Designing a minibinder against a MarR family regulator

The target was a DNA-binding transcriptional regulator of the MarR family, from Hyphomicrobiales. Its site spanned helices and neighboring loops, where lysine and arginine side chains lay among nonpolar ones.

Target sequence: MSDSAGGAHAPMALDNRPLKDIETGRGMLEDQETVGPFEHKTDWPYYWITRVSARYISEMEKLLKPAGLDVPRWRVLHCLREHGALGVSEISEYCILKLNTTTKIVQRMTLDELVTTRSSPMDGRVTEVHLTRKGEEAAVRAAQFAQTIFDRTFSDFEQDEIAQINGLLKRVFEKLG

Starting binder, 71 residues with four helices: LPPLTEEQKRNIQISAAYARLYGYDPSDVLDSVLKRYPNVSNEDFDLAMAILYDPDVSEKYAEKYREELGL

Predicted complex (target, then binder):
């Protein structure tokens, strides 16, 4: 999930103001033509990293919509398929979603019969979320969408080019942690 | 709690559209909506979700609130 700055003035905050003021997160690239040690923003690797990520998500959104899904539902489905049944707080952490948001999304997914909830046998205070058969099928479909985008994006890349991209990005990721 | 006013619904829509347009974290916006408006209806929450995550709805609401978004 990437944050990027818009070109608009800083939005206002407080009780009766639009909520945009309190969800602050700023993409520093939109406010300046020169970023970091480079004269041109297109020489800045984070310029491309953020745009590639946003475009990938945009392409997924287009495929998810006709299937009755969206990005957060896709993340929850994928998380549950990978890890099995999870408590809502675990889903929140794995999906990098706020807890209140995760709870609401799970409730909506329950109404759509993508998941079910039950009390954990390990701790009755924990609500476990389980994929239904419909949810499992939706998760598989979403994975196929991701594969389609990968095939389209990388069809004319050499395998060593893909490996180099992965290696460089992993190094950057580790340096940021 | 009373239903949200039209102004409150408008504020949610603008905030979602702003976050989508300028790349702010959608989860932060949705968390803020739920905290500020615990009585938000499923319909209004689903619209905020669609503005943030459905490209056709995102485009529609960016145009609807063009002036407020600084476009």
């Amino acid at each position: 999930m990437s944050d990027s700055a818009g070109g608009a003035h800083a939005p206002m905050a407080l009780d009766n103001r639009p909520l945009k003021d309190i969800e602050t997160g700023r993409g520093m690239l939109e406010d300046q033509e020169t970023v970091g040690p480079f004269e041109h923003k297109t020489d800045w690797p984070y310029y491309w990293i953020t745009r590639v990520s946003a475009r990938y998500i945009s392409e997924m959104e287009k495929l998810l919509k006709p299937a009755g899904l969206d990005v957060p539902r896709w993340r929850v489905l994928h998380c549950l398929r990978e890890h099995g049944a999870l408590g809502v707080s675990e889903i929140s952490e794995y999906c990098i979603l706020k807890l209140n948001t995760t709870t609401k999304i799970v409730q909506r997914m329950t109404l759509d019969e993508l998941v079910t909830t039950r009390s954990s046998p390990m701790d009755g205070r924990v609500t476990e979320v389980h994929l239904t058969r419909k949810g499992e099928e939706a998760a598989v479909r979403a994975a196929q969408f991701a594969q389609t985008i990968f095939d389209r994006t990388f069809s004319d890349f050499e395998q060593d080019e893909i490996a180099q991209i992965n290696g460089l990005l992993k190094r950057v990721f580790e340096k940021l942690g | 709690l009373p239903p949200l006013t039209e102004e409150q619904k408008r504020n949610i829509q603008i905030s979602a559209a702003y976050a989508r347009l300028y790349g702010y974290d959608p989860s932060d916006v949705l968390d803020s909506v739920l905290k500020r408006y615990p009585n938000v209806s499923n319909e209004d929450f689903d619209l905020a979700m669609a503005i943030l995550y459905d490209p056709d709805v995102s485009e529609k609401y960016a145009e609807k609130y063009r002036e407020e978004l600084g476009l």

Every structure here was a computed model, and every binding outcome was a prediction rather than a measurement. Each round mutated the working design, meaning the best binder so far, and was judged against it.

Round 1 made N42D in binder helix 3, where the asparagine had hydrogen-bonded to target K104 and rested against R108. So here was the deal with this variant: it was predicted to bind better, and it became the working design. The binder shifted, and D42 formed salt bridges with both residues, suggesting that a negative charge suited this basic patch.

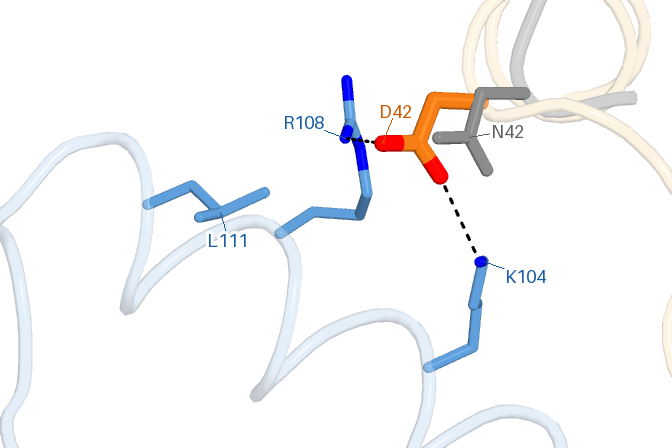
N42D is shown with the old side chain in gray, the new one in orange, and target K104, R108 and L111 in blue. Here and below, any dashes link polar atoms that lie close in one sampled model; some don't hold up in repeat predictions, and the text doesn't count them.

Round 2 tried L30M in helix 2, where the leucine had packed against target T101. With this mutation, predicted recognition of the target deteriorated sharply, so L30 stayed. The pose moved and methionine only grazed T101. The branched leucine probably filled that space better than a flexible chain could.

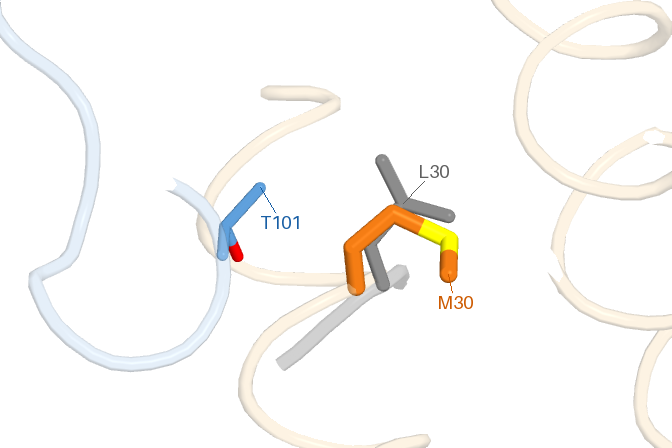
L30M is shown beside target T101.

Round 3 made L21A in helix 1, at a position with no lasting target contact. When the binder underwent this mutation, its complex was expected to form about as readily, and L21 was retained. Alanine made no steady contact either, which likely explained the indifference, although binder Y24 lost touch with target R26.

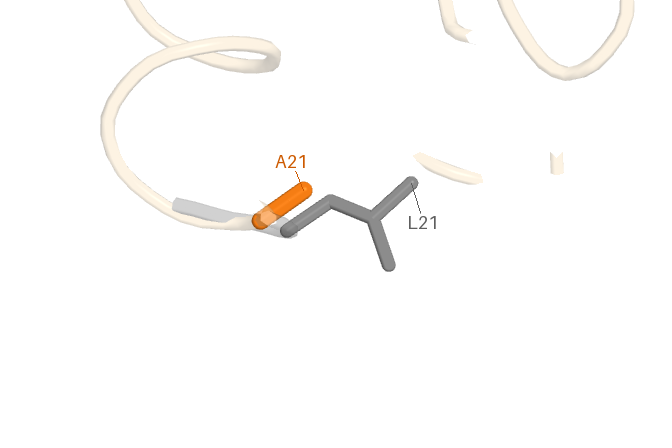
L21A is shown with no target residue near enough to draw.

Round 4 combined S27D, S58A and E68D. In helix 2, S27 had touched target L97 and hydrogen-bonded to the K98 backbone, while the other two, in helix 4, had no steady partners. I called this set a predicted winner for binding, and all three were carried forward. In a shifted pose, D27 kept the serine's contacts, added packing against target K98 and T101, and hydrogen-bonded to T101. That made it the likeliest contributor, though it was never tested alone.

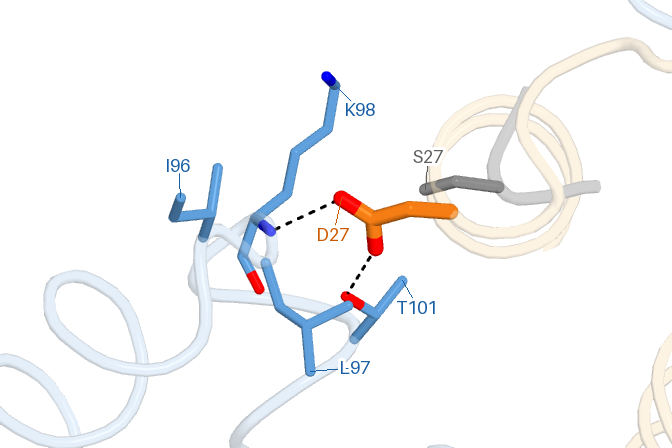
S27D is shown with target I96, L97, K98 and T101.

Round 5 made D27E, L34F and L69F. Binder D27 had engaged target L97, K98 and T101, L34 in helix 2 had lain against N100 and K104, and L69 in helix 4 had brushed E23. The deal here was much worse predicted binding, and the set was dropped. E27 lost T101, F34 kept the leucine's partners, and F69 had none. Binder D31 also lost its hydrogen bond to target N100. Glutamate's extra length may have displaced helix 2, but so might the bulkier F34.

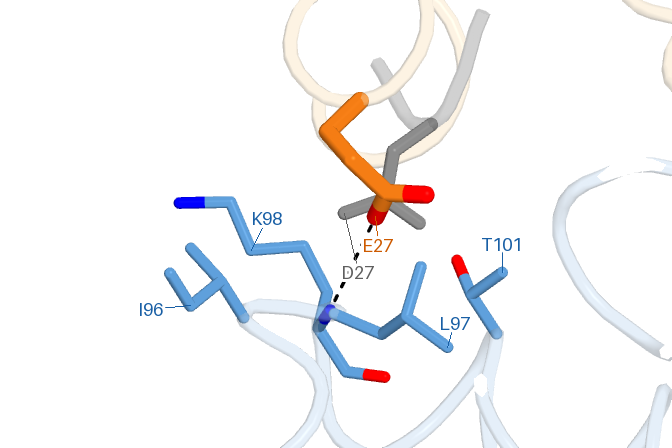
D27E is shown with target I96, L97, K98 and T101.

Round 6 joined D27E with Y22A and D54L. Besides D27's hold on target L97, K98 and T101, this involved Y22 in helix 1, which had touched target R26, and loop residue D54, salt-bridged to target K65. With these mutations made, modeled recognition deteriorated greatly, and none was kept. No reliable pose emerged, so contacts could not apportion the blame.

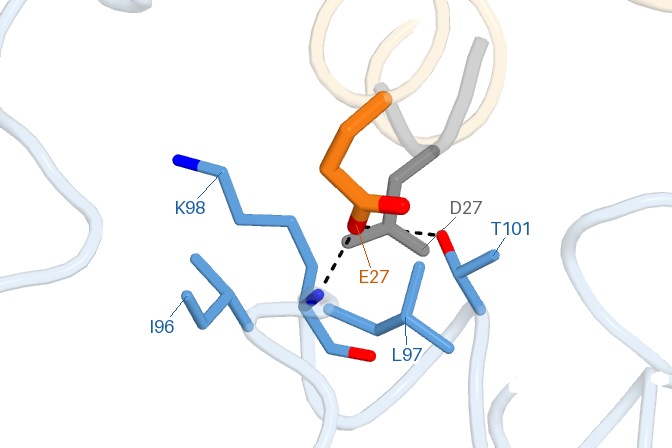
The D27E mutation is shown near target I96, L97, K98 and T101.

Round 7 made D42W and F45W in helix 3. D42 had formed salt bridges with target K104 and R108, and F45 had leaned on K104. Once the binder underwent both, its complex was predicted to form more readily, and this became the working design. In the adjusted pose, W42 spread across target K104, Q107, R108 and L111, while W45 stayed on K104. Binder Y18 and D46 gained packing against target P11 and R108, respectively. Lysine and arginine have long hydrocarbon stems, and covering them with broad rings plausibly outweighed the lost salt bridges.

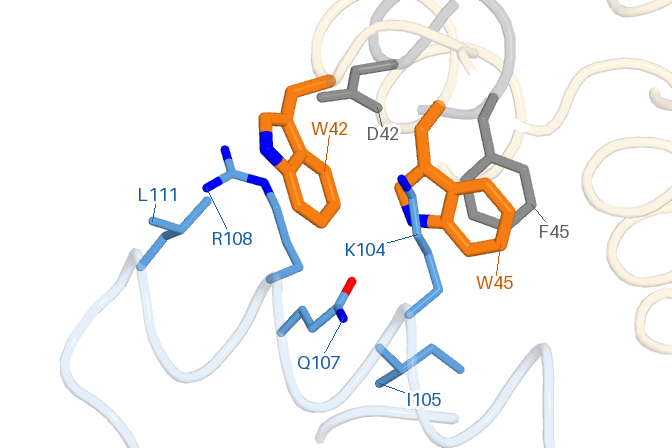
D42W and F45W are shown with target K104, I105, Q107, R108 and L111.

Round 8 tried D31N, S32Q and D54E. In helix 2, D31 had touched target K98 and hydrogen-bonded to N100, and S32 had skimmed M12. Binder D54 had paired with target K65. I called this a heavy loser for predicted binding, and it was set aside. N31 kept its contacts and Q32 gained a hydrogen bond to the target A10 backbone, but E54 touched K65 without a salt bridge. Losing that bridge, or the negative charge beside K98, may have cost more than Q32 added.

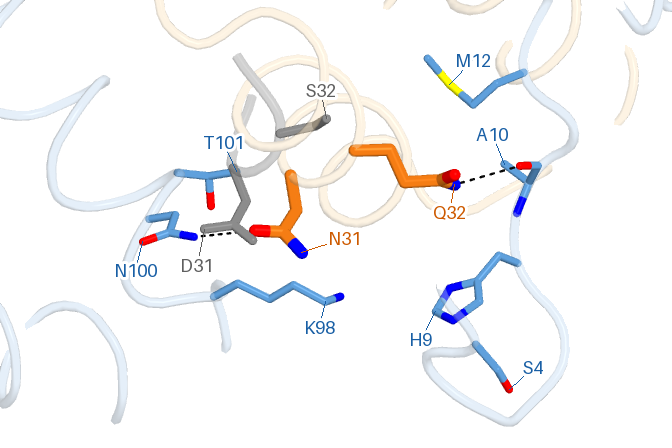
D31N and S32Q are shown with target residues including A10, M12, K98 and N100.

Round 9 made W45E and D68V. W45 had rested on target K104, and D68 had no stable contact. The deal with this variant was that it bound far worse in the prediction, and it was discarded. E45 formed salt bridges with target K104 and R108, but the binder moved, and its W42, D46 and D31 lost interactions with K104, R108 and N100, respectively. Charge pairing apparently could not replace aromatic bulk here, though D68V may have contributed.

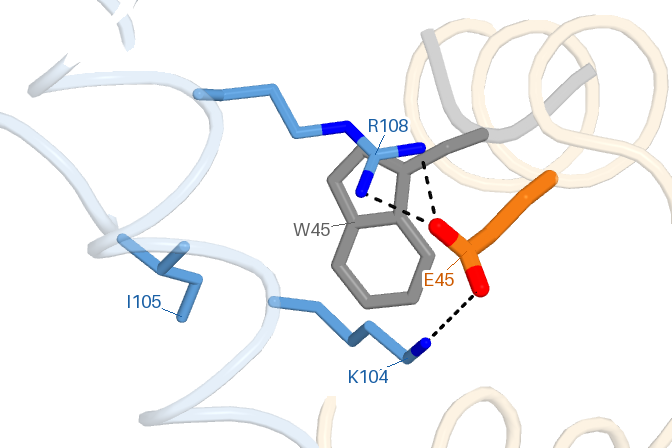
W45E is shown with target K104, I105 and R108.

Round 10 made D25R in the loop before helix 2, where the aspartate had no persistent target partner. With this mutation, recognition was expected to deteriorate, so D25 remained. R25 gained a hydrogen bond to the target I96 backbone, so the contacts did not explain the decline. Adding positive charge near a basic surface was one possible cause.

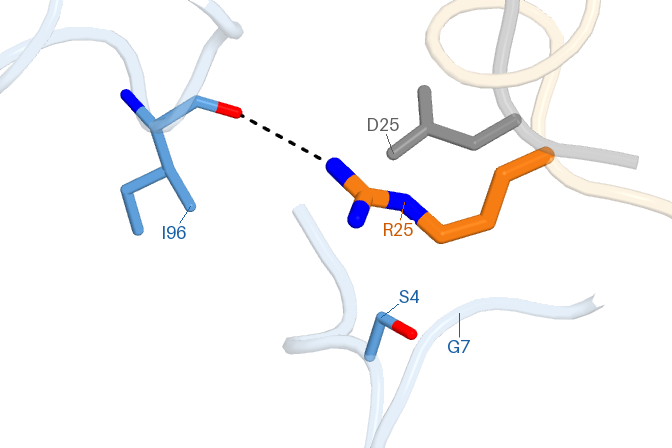
D25R is shown with target S4, G7 and I96.

Round 11 combined A19G, Y22F and M49Q. The two helix 1 residues had no steady target contacts at this stage, while M49 in helix 3 had nestled against target P72 and I105. After these mutations, the complex was predicted to form far less readily, and the working design stood. Q49 hydrogen-bonded to target D70 but left I105, and binder R20 lost its salt bridge to target E61. A polar amide probably suited this nonpolar spot poorly, and glycine may also have loosened helix 1.

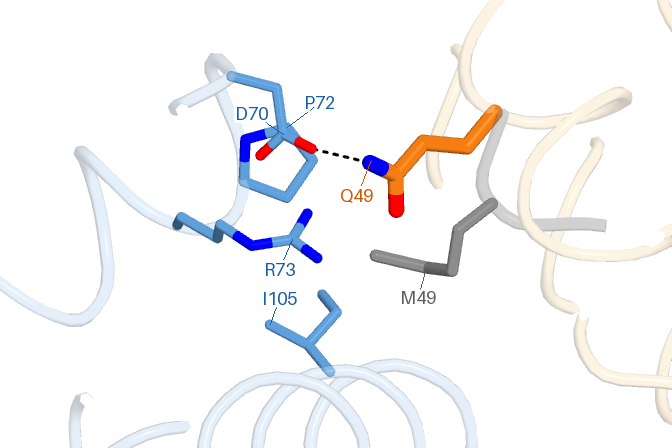
M49Q is shown with target D70, P72, R73 and I105.

Round 12 made R20I, V29K and Y53Q. R20 in helix 1 had paired with target E61, Y53 in helix 3 had covered target V71 and P72, and V29 in helix 2 had no regular partner. I judged the trio a major loser for modeled binding, and it was dropped. The binder could not be placed with confidence. Removing a salt bridge and an aromatic contact together was a plausible cause, but the effects could not be separated.

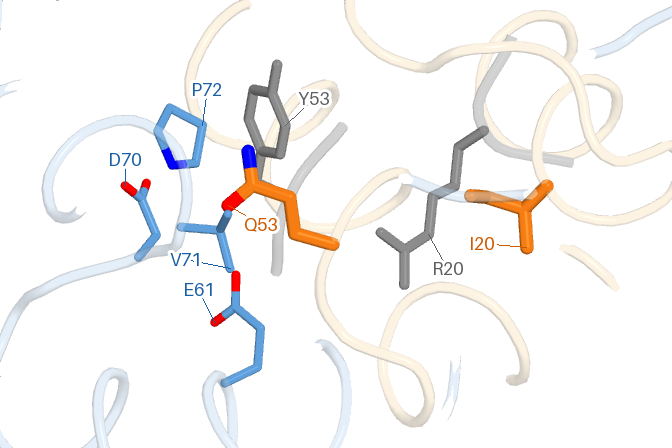
Y53Q and R20I are shown with target E61, D70, V71 and P72.

Round 13 paired W42Y with M49Q. W42 had spanned target K104, Q107, R108 and L111, and M49 had touched P72 and I105. Here the deal was far worse computed binding, and neither mutation was kept. The smaller Y42 missed Q107, while Q49 traded both nonpolar partners for a hydrogen bond to target D70. Binder L30 also slipped off target T101. Both variants carrying M49Q fared badly, which cast suspicion on it without isolating it.

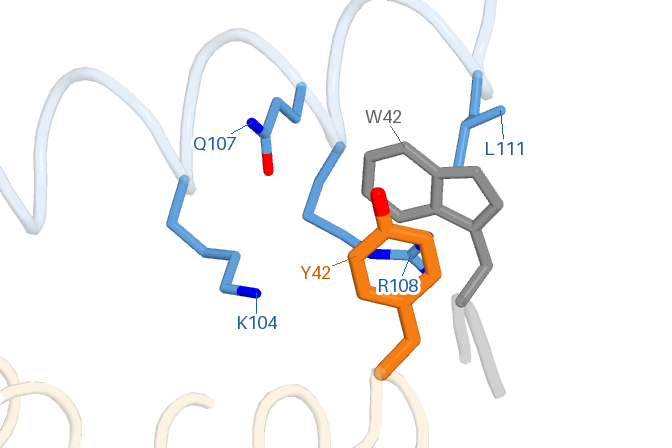
W42Y is shown with target K104, Q107, R108 and L111.

Round 14 made D31W, replacing the aspartate that had lain against target K98 and hydrogen-bonded to N100. With this mutation, predicted recognition deteriorated severely, and D31 stayed. There was no trustworthy pose to inspect. Tryptophan may have been too large for the position, and it also removed a negative charge beside a lysine.

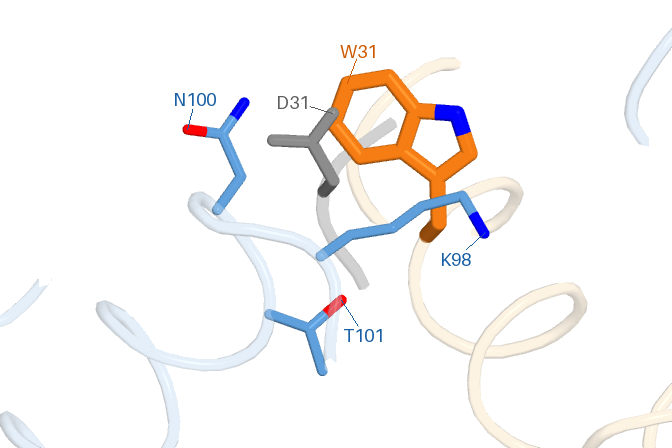
D31W is shown with target K98, N100 and T101.

Round 15 tried V29L and W45F. V29 had lacked a steady contact, and W45 had pressed on target K104. When the binder underwent both, its complex was expected to form less readily, so neither was adopted. The pose shifted, with L29 just reaching target L14 and F45 still on K104. This fitted a preference for the larger ring, although V29L could also have been responsible.

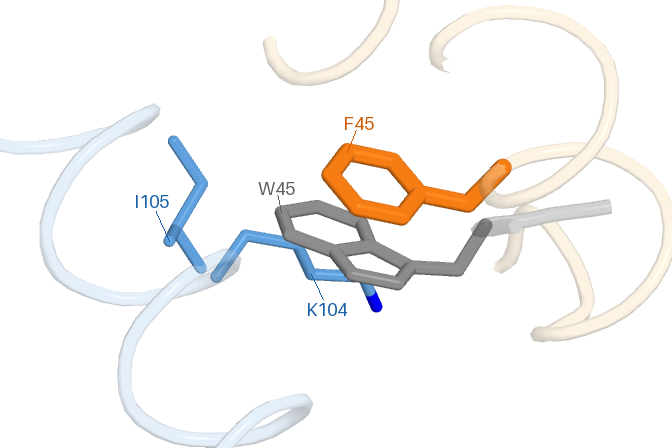
W45F is shown with target K104 and I105.

The best design overall came from round 7 and was predicted to bind far better than the start, with a confidently modeled interface. Relative to the starting binder, it carried S27D, N42W, F45W, S58A and E68D.

Final sequence: LPPLTEEQKRNIQISAAYARLYGYDPDDVLDSVLKRYPNVSWEDWDLAMAILYDPDVAEKYAEKYREDLGL

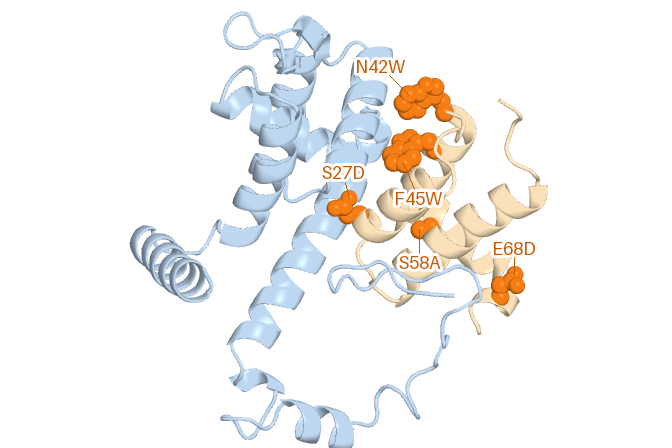
The whole final complex is shown with the target in pale blue, the binder in pale orange, and side chains that differ from the start as orange spheres.

Taken together, the predictions favored large aromatic side chains at binder positions 42 and 45, covering the target helix from K104 to L111, with D46 pairing with target R108. They favored short acidic residues at 27 and 31 and leucine at 30, facing target L97 to T101, where binder D28 also paired with K98. The best model kept M49 and Y53 on the target's nonpolar patch around P72, flanked by salt bridges from binder R20 to target E61 and from binder D54 and D56 to target K65.

The predictions disfavored methionine at binder position 30, tryptophan at 31 and arginine at 25, each tested alone. Less certainly, because the mutations came in groups, they disfavored lengthening D27 or D54 to glutamate and putting glutamate at 45 or glutamine at 49 or 53. In these models, a new hydrogen bond or salt bridge did not rescue a variant that gave up established packing along helix 3.